Designing a minibinder against a nuclear transport factor 2 family protein from Burkholderiales

Target sequence: MTEKEAVALLQRFSEGWNRHDVDGLMACMSPDCTYHAAAGAEKEGQSFHGEAAVRDAFVSIFEKFPDAQWRNSVHVALGNRGFSEWLFTATDRSTNSAVAVHGVDVFVLKDGKIAVKDTFRKQVLRV

Starting binder: VPEFVRLLQENIDSIPPGQLRRFLRDLPDIREIALAHARSDEERDEIEDVFEDMRERVRRAIARQ

This is the structural model for those sequences.
């Protein structure tokens, strides 16, 4: 996979996130994928392995943040690694509070798909 | 320095303890991506300094486990 093709994959993935298109997101993920959630998630180092667990984790994000958007995204890639940076904005459904946080995804790419999505985000005060 | 590098640097303390060794293993590849997008020797030097800081902080955090 060329660098151009890798960036295009990350762009499609990002568009899926902004459309809340779980099927589109999973089409970008490899069959034996891994998702490492951000440290600010409900647990330290929670990880999800395989399509079913990863799909459920993505669905849960949209359930918690029904208006979530990943804004101003930038995508870069080299070899089998990819990176995205973005501004996450949302309303937390459980607290009805606004969230705005800068973050990045670190990816492992395999066979034209995302094998690992590892999310890191800056800890910020609520807006 | 590319913004994604600064975001990684700022988020070091948020890396879950169980993931620190994976992050340390990933750092050389992340560094190479950042350097490939450097626009000057000065920016290259700045990127190198950021990655040295991140490596040291992660290794220190691992040692405290």
């Amino acid at each position: 996979m060329t660098e151009k093709e890798a960036v295009a994959l990350l762009q499609r993935f990002s568009e899926g996130w902004n459309r809340h298109d779980v099927d589109g997101l999973m089409a970008c993920m490899s069959p034996d994928c891994t998702y490492h959630a951000a440290a600010g998630a409900e647990k330290e180092g929670q990880s999800f392995h395989g399509e079913a667990a990863v799909r459920d984790a993505f669905v849960s994000i949209f359930e918690k943040f029904p208006d979530a958007q990943w804004r101003n995204s930038v995508h870069v890639a080299l070899g089998n690694r990819g990176f995205s940076e973005w501004l996450f904005t949302a309303t937390d459904r459980s607290t009805n509070s606004a969230v705005a946080v800068h973050g990045v995804d670190v990816f492992v790419l395999k066979d034209g798909k995302i094998a690992v999505k590892d999310t890191f985000r800056k800890q910020v005060l609520r807006v | 320095v590319p913004e994604f590098v600064r975001l990684l640097q700022e988020n070091i303390d948020s890396i879950p303890p169980g993931q620190l060794r994976r992050f340390l293993r990933d750092l050389p590849d992340i560094r190479e991506i950042a350097l490939a997008h450097a626009r000057s020797d000065e920016e290259r030097d700045e990127i190198e300094d950021v990655f040295e800081d991140m490596r040291e902080r992660v290794r220190r955090a691992i040692a405290r486990q």

Nothing here is measured in a lab: every structure and every outcome is a computed prediction.

1. The first mutant has arginine in place of Glu10, alanine in place of Pro16, glutamate in place of Gln19 and arginine in place of Glu32. Glu10 forms a salt bridge with target Lys122, Pro16 rests on target Ala39 and Glu44, and the other two hardly reach the target. Does the mutant bind better than the reference, the best design so far? No, it is predicted to bind worse, with no reliable placement. Facing lysine with arginine may hurt, but the four effects cannot be separated.

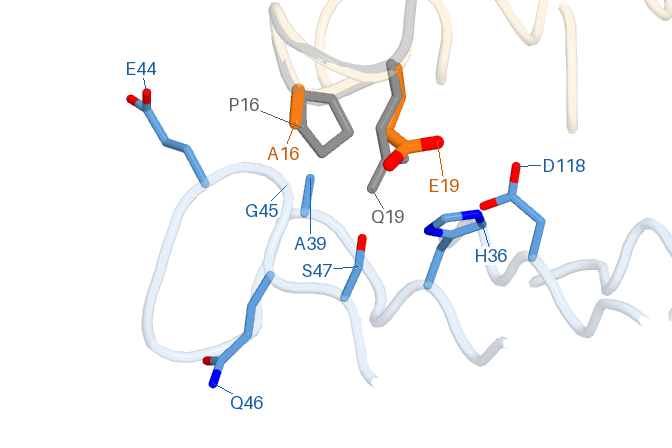
Glutamate at 19 and alanine at 16, overlaid on the earlier pose near target Ala39, Glu44 and Asp118, with old side chains gray, new ones orange and target residues blue. Dashes in these pictures mark polar contacts in a single prediction; the text counts only contacts that most of the models share.

2. In the first helix, Asn11 touches target Lys122 and hydrogen-bonds to its backbone. What follows from glutamine in its place? Predicted binding is enhanced, and this becomes the reference. Gln11 bonds to the backbone of both target Arg121 and Lys122 and reaches Phe120, probably thanks to its extra methylene.

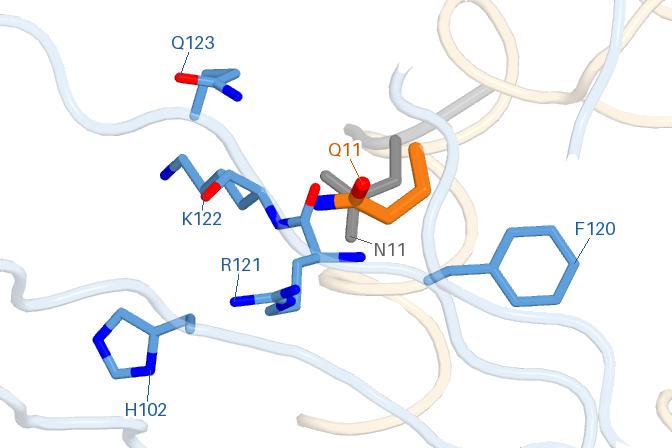
Glutamine in place of Asn11, near target Phe120, Arg121 and Lys122.

3. In the second helix, Phe23 lies against target Phe120. Does methionine in its place improve recognition? Yes, modelled recognition improves, and the substitution is kept. Met23 holds the same contact, while binder Gln19 gains packing on target Phe120 and hydrogen bonds to Asp118 and the Thr119 backbone. A flexible side chain may let its neighbours settle closer.

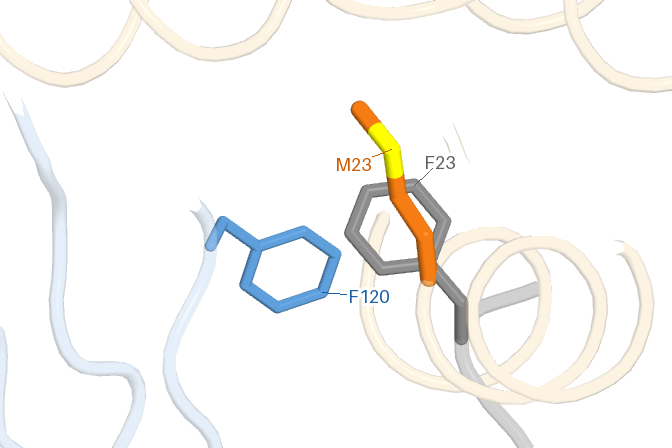
Methionine in place of Phe23, beside target Phe120.

4. Phe4 covers target Val76, Phe83, Glu85 and Val104, with a backbone hydrogen bond to Glu85. What is the verdict on histidine in its place? Unfavourable: predicted binding is far weaker, and no dependable pose emerges. A smaller, polar ring probably suits this largely hydrophobic patch poorly.

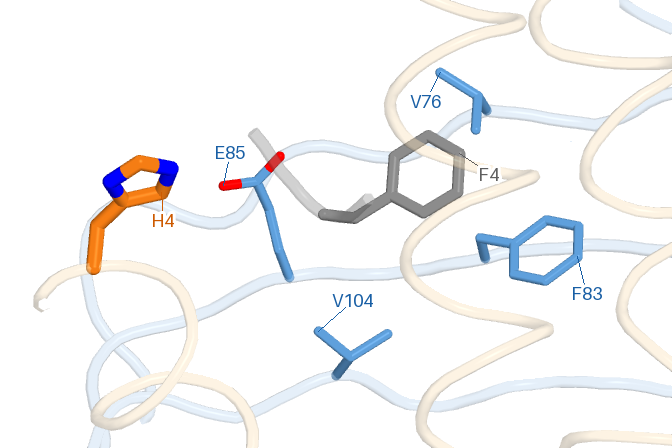
Histidine in place of Phe4, overlaid on the earlier pose by target Val76, Phe83, Glu85 and Val104.

5. Gln11 touches target Phe120 and bonds to the backbone of Arg121 and Lys122. Does phenylalanine in its place make the binder bind better? No, it is expected to bind worse. The ring spreads onto target His102, Gly103 and Val104, but the hydrogen bonds go, the binder shifts, and its Phe4 and Leu8 leave target Val104. The ring may be too bulky here.

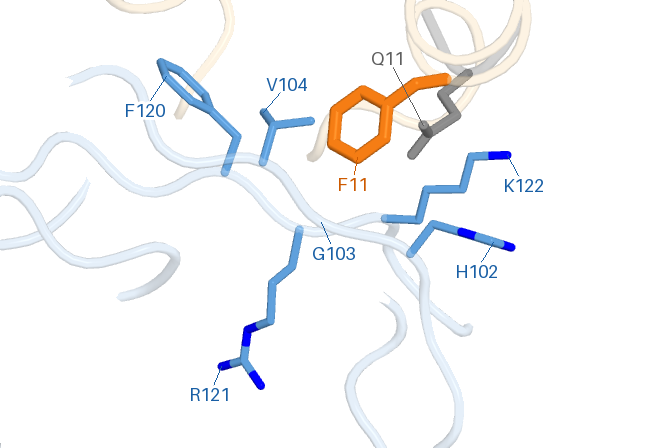
Phenylalanine in place of Gln11 by target His102, Val104 and Phe120, with the old binder overlaid on the new pose.

6. Next come tryptophan in place of Phe4, on the patch around target Phe83, and lysine in place of Glu32, which touches target Leu78. What is the consequence for binding? It is enhanced in the prediction, and both substitutions carry forward. Trp4 covers target Val74, Val76 and Phe83 but leaves Glu85 and Val104, while Lys32 only grazes Leu78. The larger ring plausibly helps, though neither change is tested alone.

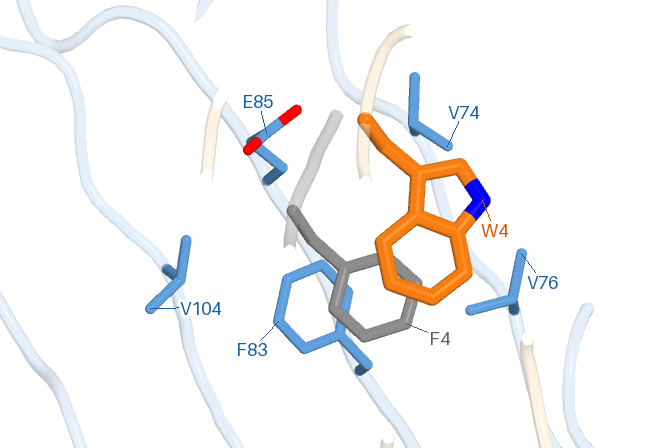
Tryptophan in place of Phe4, near target Val74, Val76 and Phe83.

7. Ser14 sits against target Lys122 and Gln123. Does glutamate in its place confer better recognition? No, predicted recognition worsens greatly. Glu14 makes no salt bridge with the lysine and only brushes Gln123, and binder Trp4 loses target Val74 and Val76. A nearby opposite charge, it seems, does not guarantee a pairing.

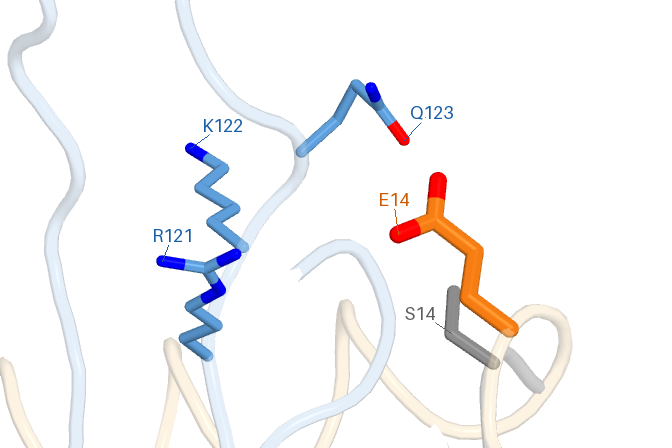
Glutamate in place of Ser14 near target Lys122 and Gln123, with the old binder overlaid on the new pose.

8. Ile15, in the loop between the first two helices, touches target Phe120. How does leucine in its place fare? Unfavourably, with much weaker computed binding. Leu15 still meets Phe120, but binder Trp4 loses target Val74 and binder Ser14 loses target Lys122. Other contacts form, so the size of the drop is unexplained.

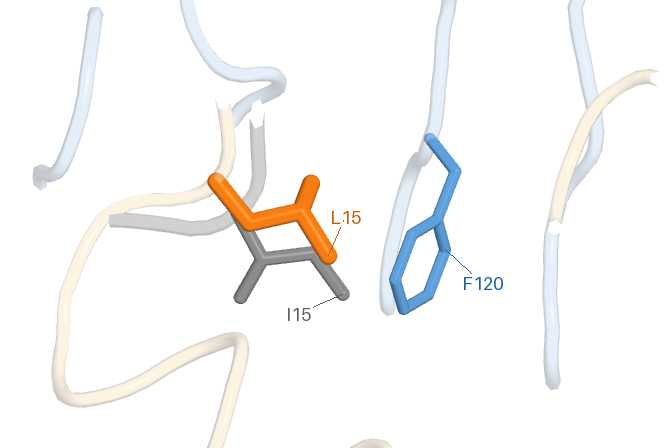
Leucine in place of Ile15 beside target Phe120, with the old binder overlaid on the new pose.

9. Leu7 leans on target Glu85. Does arginine in its place strengthen binding? No, the mutant is predicted to bind far worse and has no trustworthy pose. Arginine could in principle pair with that glutamate, but with these neighbours it may disturb how the first helix sits.

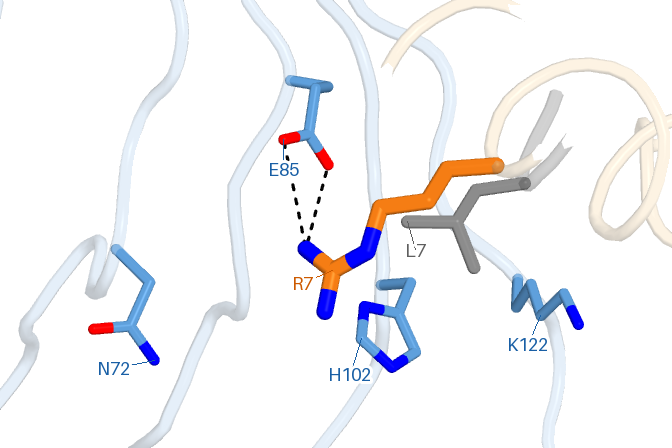
Arginine in place of Leu7, near target Glu85 and His102.

10. Asp26 forms a salt bridge with target Arg81 and touches Val106, close to the target's Asp118. What does asparagine in its place do to binding? Predicted binding is greatly enhanced, giving a new reference. Asn26 hydrogen-bonds to both Arg81 and Asp118 and keeps Val106, while binder Arg22 gains target Phe120 and the Thr119 backbone. The neutral amide probably removes repulsion between two acids while serving both partners.

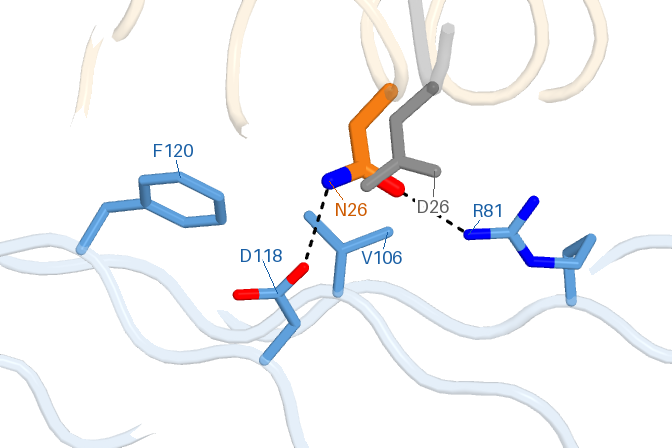
Asparagine in place of Asp26, among target Arg81, Val106 and Asp118.

11. In this reference, Ile15 has no lasting contact with the target. Does leucine in its place now improve recognition? No, modelled recognition is far worse. Leu15 reaches target Phe120, but the binder shifts and its Trp4 leaves target Val74 and Val76. In this setting, the loop contact may come at the first helix's expense.

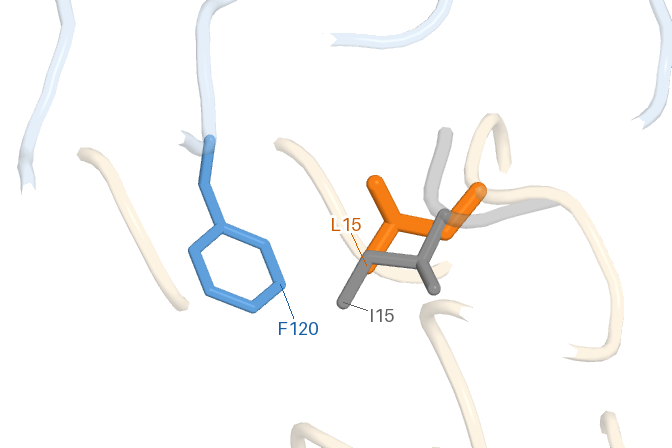
Leucine in place of Ile15 near target Phe120, with the old binder overlaid on the new pose.

12. This mutant has histidine in place of Leu7, valine in place of Leu8, isoleucine in place of Gln11 and leucine in place of Ala36. On the target, Leu7 touches Glu85 and His102, Leu8 Phe83 and Glu85, Gln11 His102, and Ala36 Leu78. What is the verdict? Unfavourable, with far weaker predicted binding. His7 bonds to Glu85, Ile11 gains contacts and Leu36 keeps Leu78, but Val8 scarcely reaches Phe83, and binder Ile33 loses target Arg81 and Gly82. Looser hydrophobic packing may outweigh the gains.

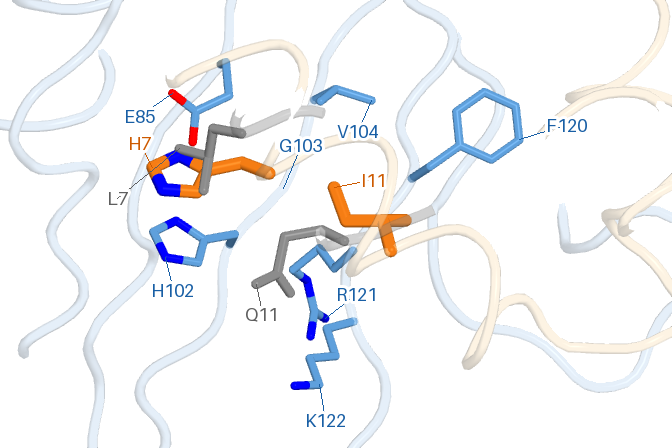
Isoleucine at 11 and histidine at 7, near target Glu85, His102, Val104 and Phe120.

13. Gln19 touches target Ala38 and Phe120 and bonds to the Arg121 backbone, while Lys32 grazes target Leu78. Do tryptophan in place of Gln19 and methionine in place of Lys32 help binding? No, it is expected to be far worse, with no convincing placement. Trading a slender hydrogen-bonding side chain for a large ring is the likelier cause, though unproven.

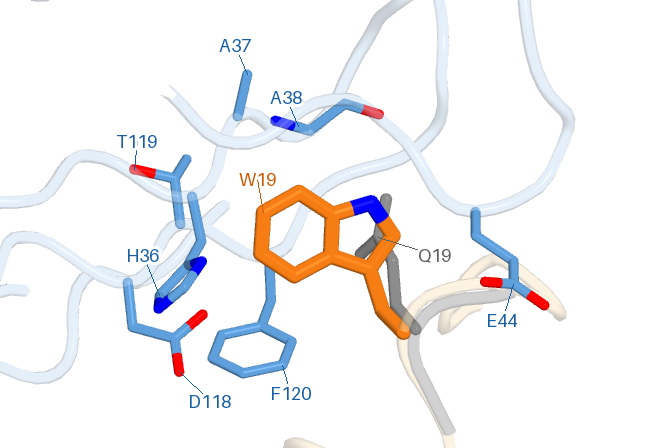
Tryptophan in place of Gln19, overlaid on the earlier pose near target Ala38 and Phe120.

14. Now take phenylalanine in place of Leu7, tryptophan in place of Met23, proline in place of Asp29 and leucine in place of Ile33. On the target, Leu7 meets Glu85 and His102, Met23 meets Phe120, Asp29 pairs with Arg81, and Ile33 covers Val76 to Leu78, Arg81 and Gly82. What happens to binding? It is sharply reduced in the prediction, and the pose is uncertain. Proline is one suspect, since it removes a salt bridge and tends to break helices.

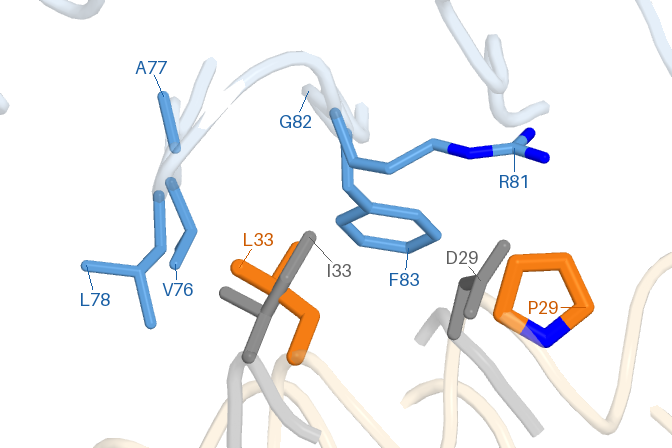
Leucine at 33 and proline at 29, near target Val76, Leu78 and Arg81.

15. Ser14 touches target Lys122, and Met23 target Phe120. Do phenylalanine in place of Ser14 and glutamine in place of Met23 improve recognition? No, predicted recognition is about the same, so the reference stands. Both contacts persist and Gln23 bonds to target Asp118, but binder Gln19 and Arg22 leave Phe120. Gains and losses may cancel.

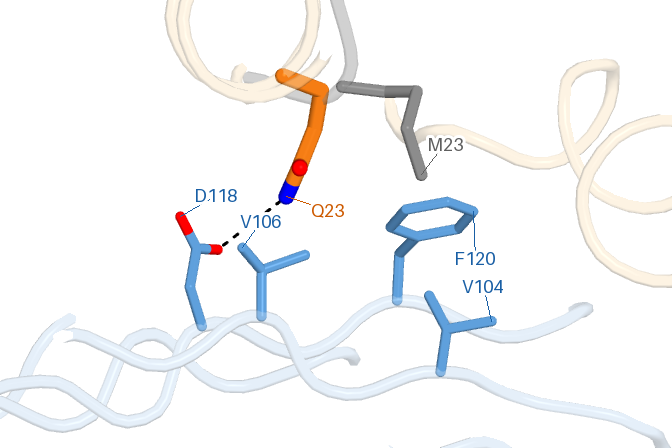
Glutamine in place of Met23, near target Asp118 and Phe120.

16. Asp29 pairs with target Arg81, and Ala36 touches target Leu78. How do asparagine in place of Asp29 and leucine in place of Ala36 fare? Unfavourably: computed binding is much weaker, with no reliable pose. Unlike position 26, position 29 has no recorded clash of charges to relieve, so neutralising it may simply cost a salt bridge. Crowding by Leu36 could also contribute.

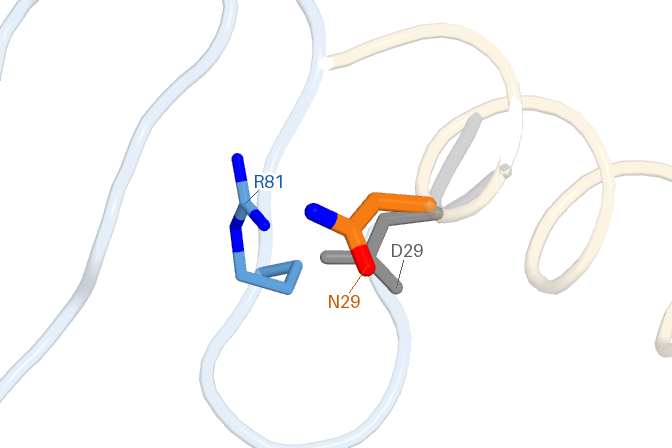
Asparagine in place of Asp29, overlaid on the earlier pose beside target Arg81.

17. This mutant has arginine in place of Leu7, leucine in place of Gln11, leucine in place of Ile15 and glutamine in place of Lys32. Leu7 touches target Glu85 and His102, Gln11 touches His102, and the other two make little contact. Does it bind better? Yes, predicted binding goes up, and all four are kept. Arg7 forms a salt bridge with Glu85, Leu11 covers target Gly103, Val104, Phe120 and Arg121, Leu15 meets Phe120, and Gln32 stays marginal. Arg7 and Leu15 each fare badly alone in earlier references, so their value appears to depend on their surroundings, perhaps on Leu11.

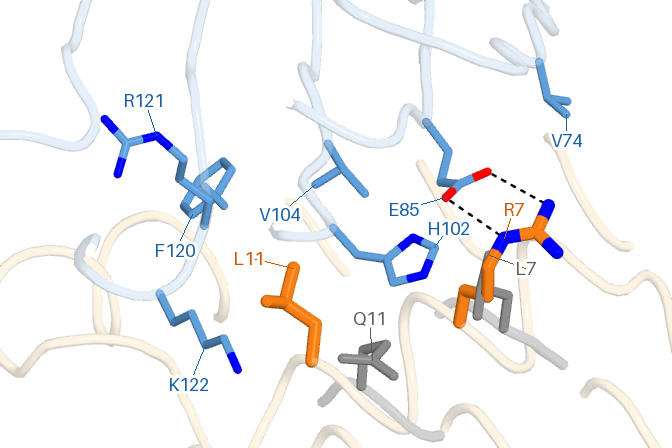
Leucine at 11 and arginine at 7, near target Glu85, His102, Val104 and Phe120.

18. Consider tyrosine in place of Ser14, asparagine in place of Met23, arginine in place of Ile33 and phenylalanine in place of His37. These residues respectively touch target Lys122, touch Phe120, cover the patch around Leu78 and Arg81, and hydrogen-bond to target Glu3. What is the effect on binding? It is predicted to fall steeply, leaving no credible pose. Arg33 would bring positive charge beside Arg81, and Phe37 cannot keep the hydrogen bond, but blame cannot be apportioned.

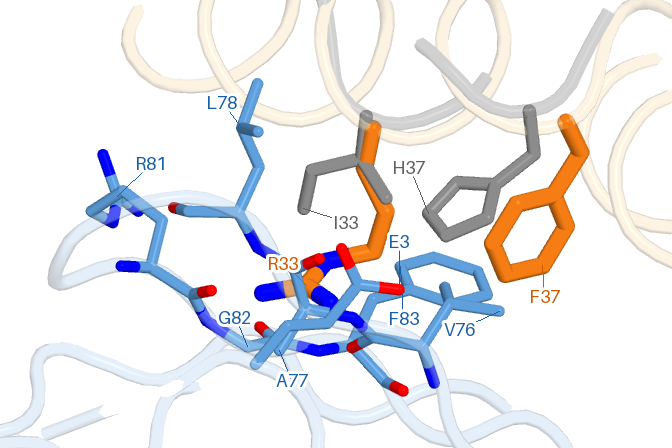
Arginine at 33 and phenylalanine at 37, overlaid on the earlier pose near target Glu3, Leu78 and Arg81.

19. Gly18, at the start of the second helix, just skims target Lys43, Glu44 and Gly45. Does serine in its place improve recognition? No, modelled recognition is essentially unaffected, and glycine stays. Ser18 touches Glu44, a peripheral contact that seems to add little.

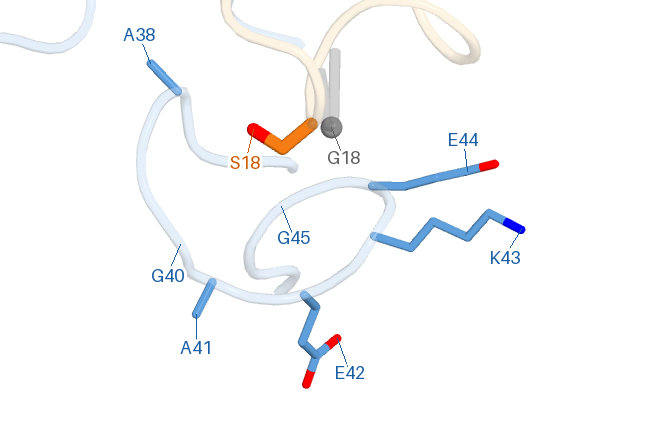
Serine in place of Gly18, beside target Lys43, Glu44 and Gly45.

The best design is mutant 17, predicted to bind far better than the start and with a confidently modelled interface. It carries Trp4, Arg7, Leu11, Leu15, Met23, Asn26 and Gln32.

Final binder: VPEWVRRLQELIDSLPPGQLRRMLRNLPDIRQIALAHARSDEERDEIEDVFEDMRERVRRAIARQ

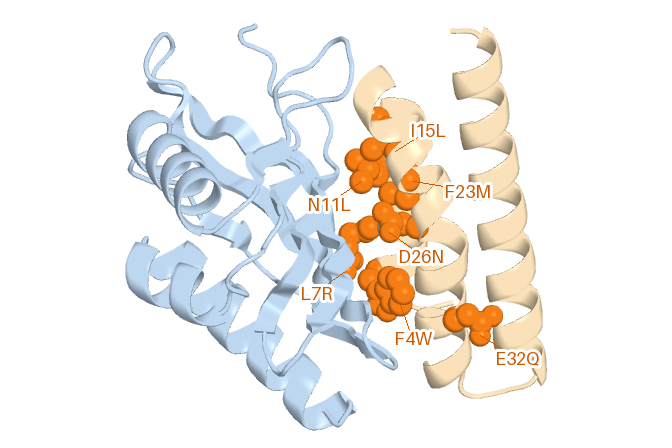
The final complex, with the target pale blue, the binder pale orange and side chains that differ from the start as orange spheres.

The predictions favour hydrophobic cover across the target's strands: a large aromatic at binder position 4 over target Val74, Val76 and Phe83, Leu8 and Ile30 on target Phe83, and Ile33 by target Leu78. Binder Leu11, Leu15 and Met23 gather around target Phe120, with Arg7 and the two leucines favoured only as part of a combination.

They also favour closely matched polar partners: a neutral amide at 26 between target Arg81 and Asp118, which gives the clearest single gain, Asp29 against target Arg81, and binder Gln19 and Arg22 bonding to the target's backbone. They argue against histidine at 4, phenylalanine at 11, an acid at 14 or 26, and new contacts won by unseating the first helix.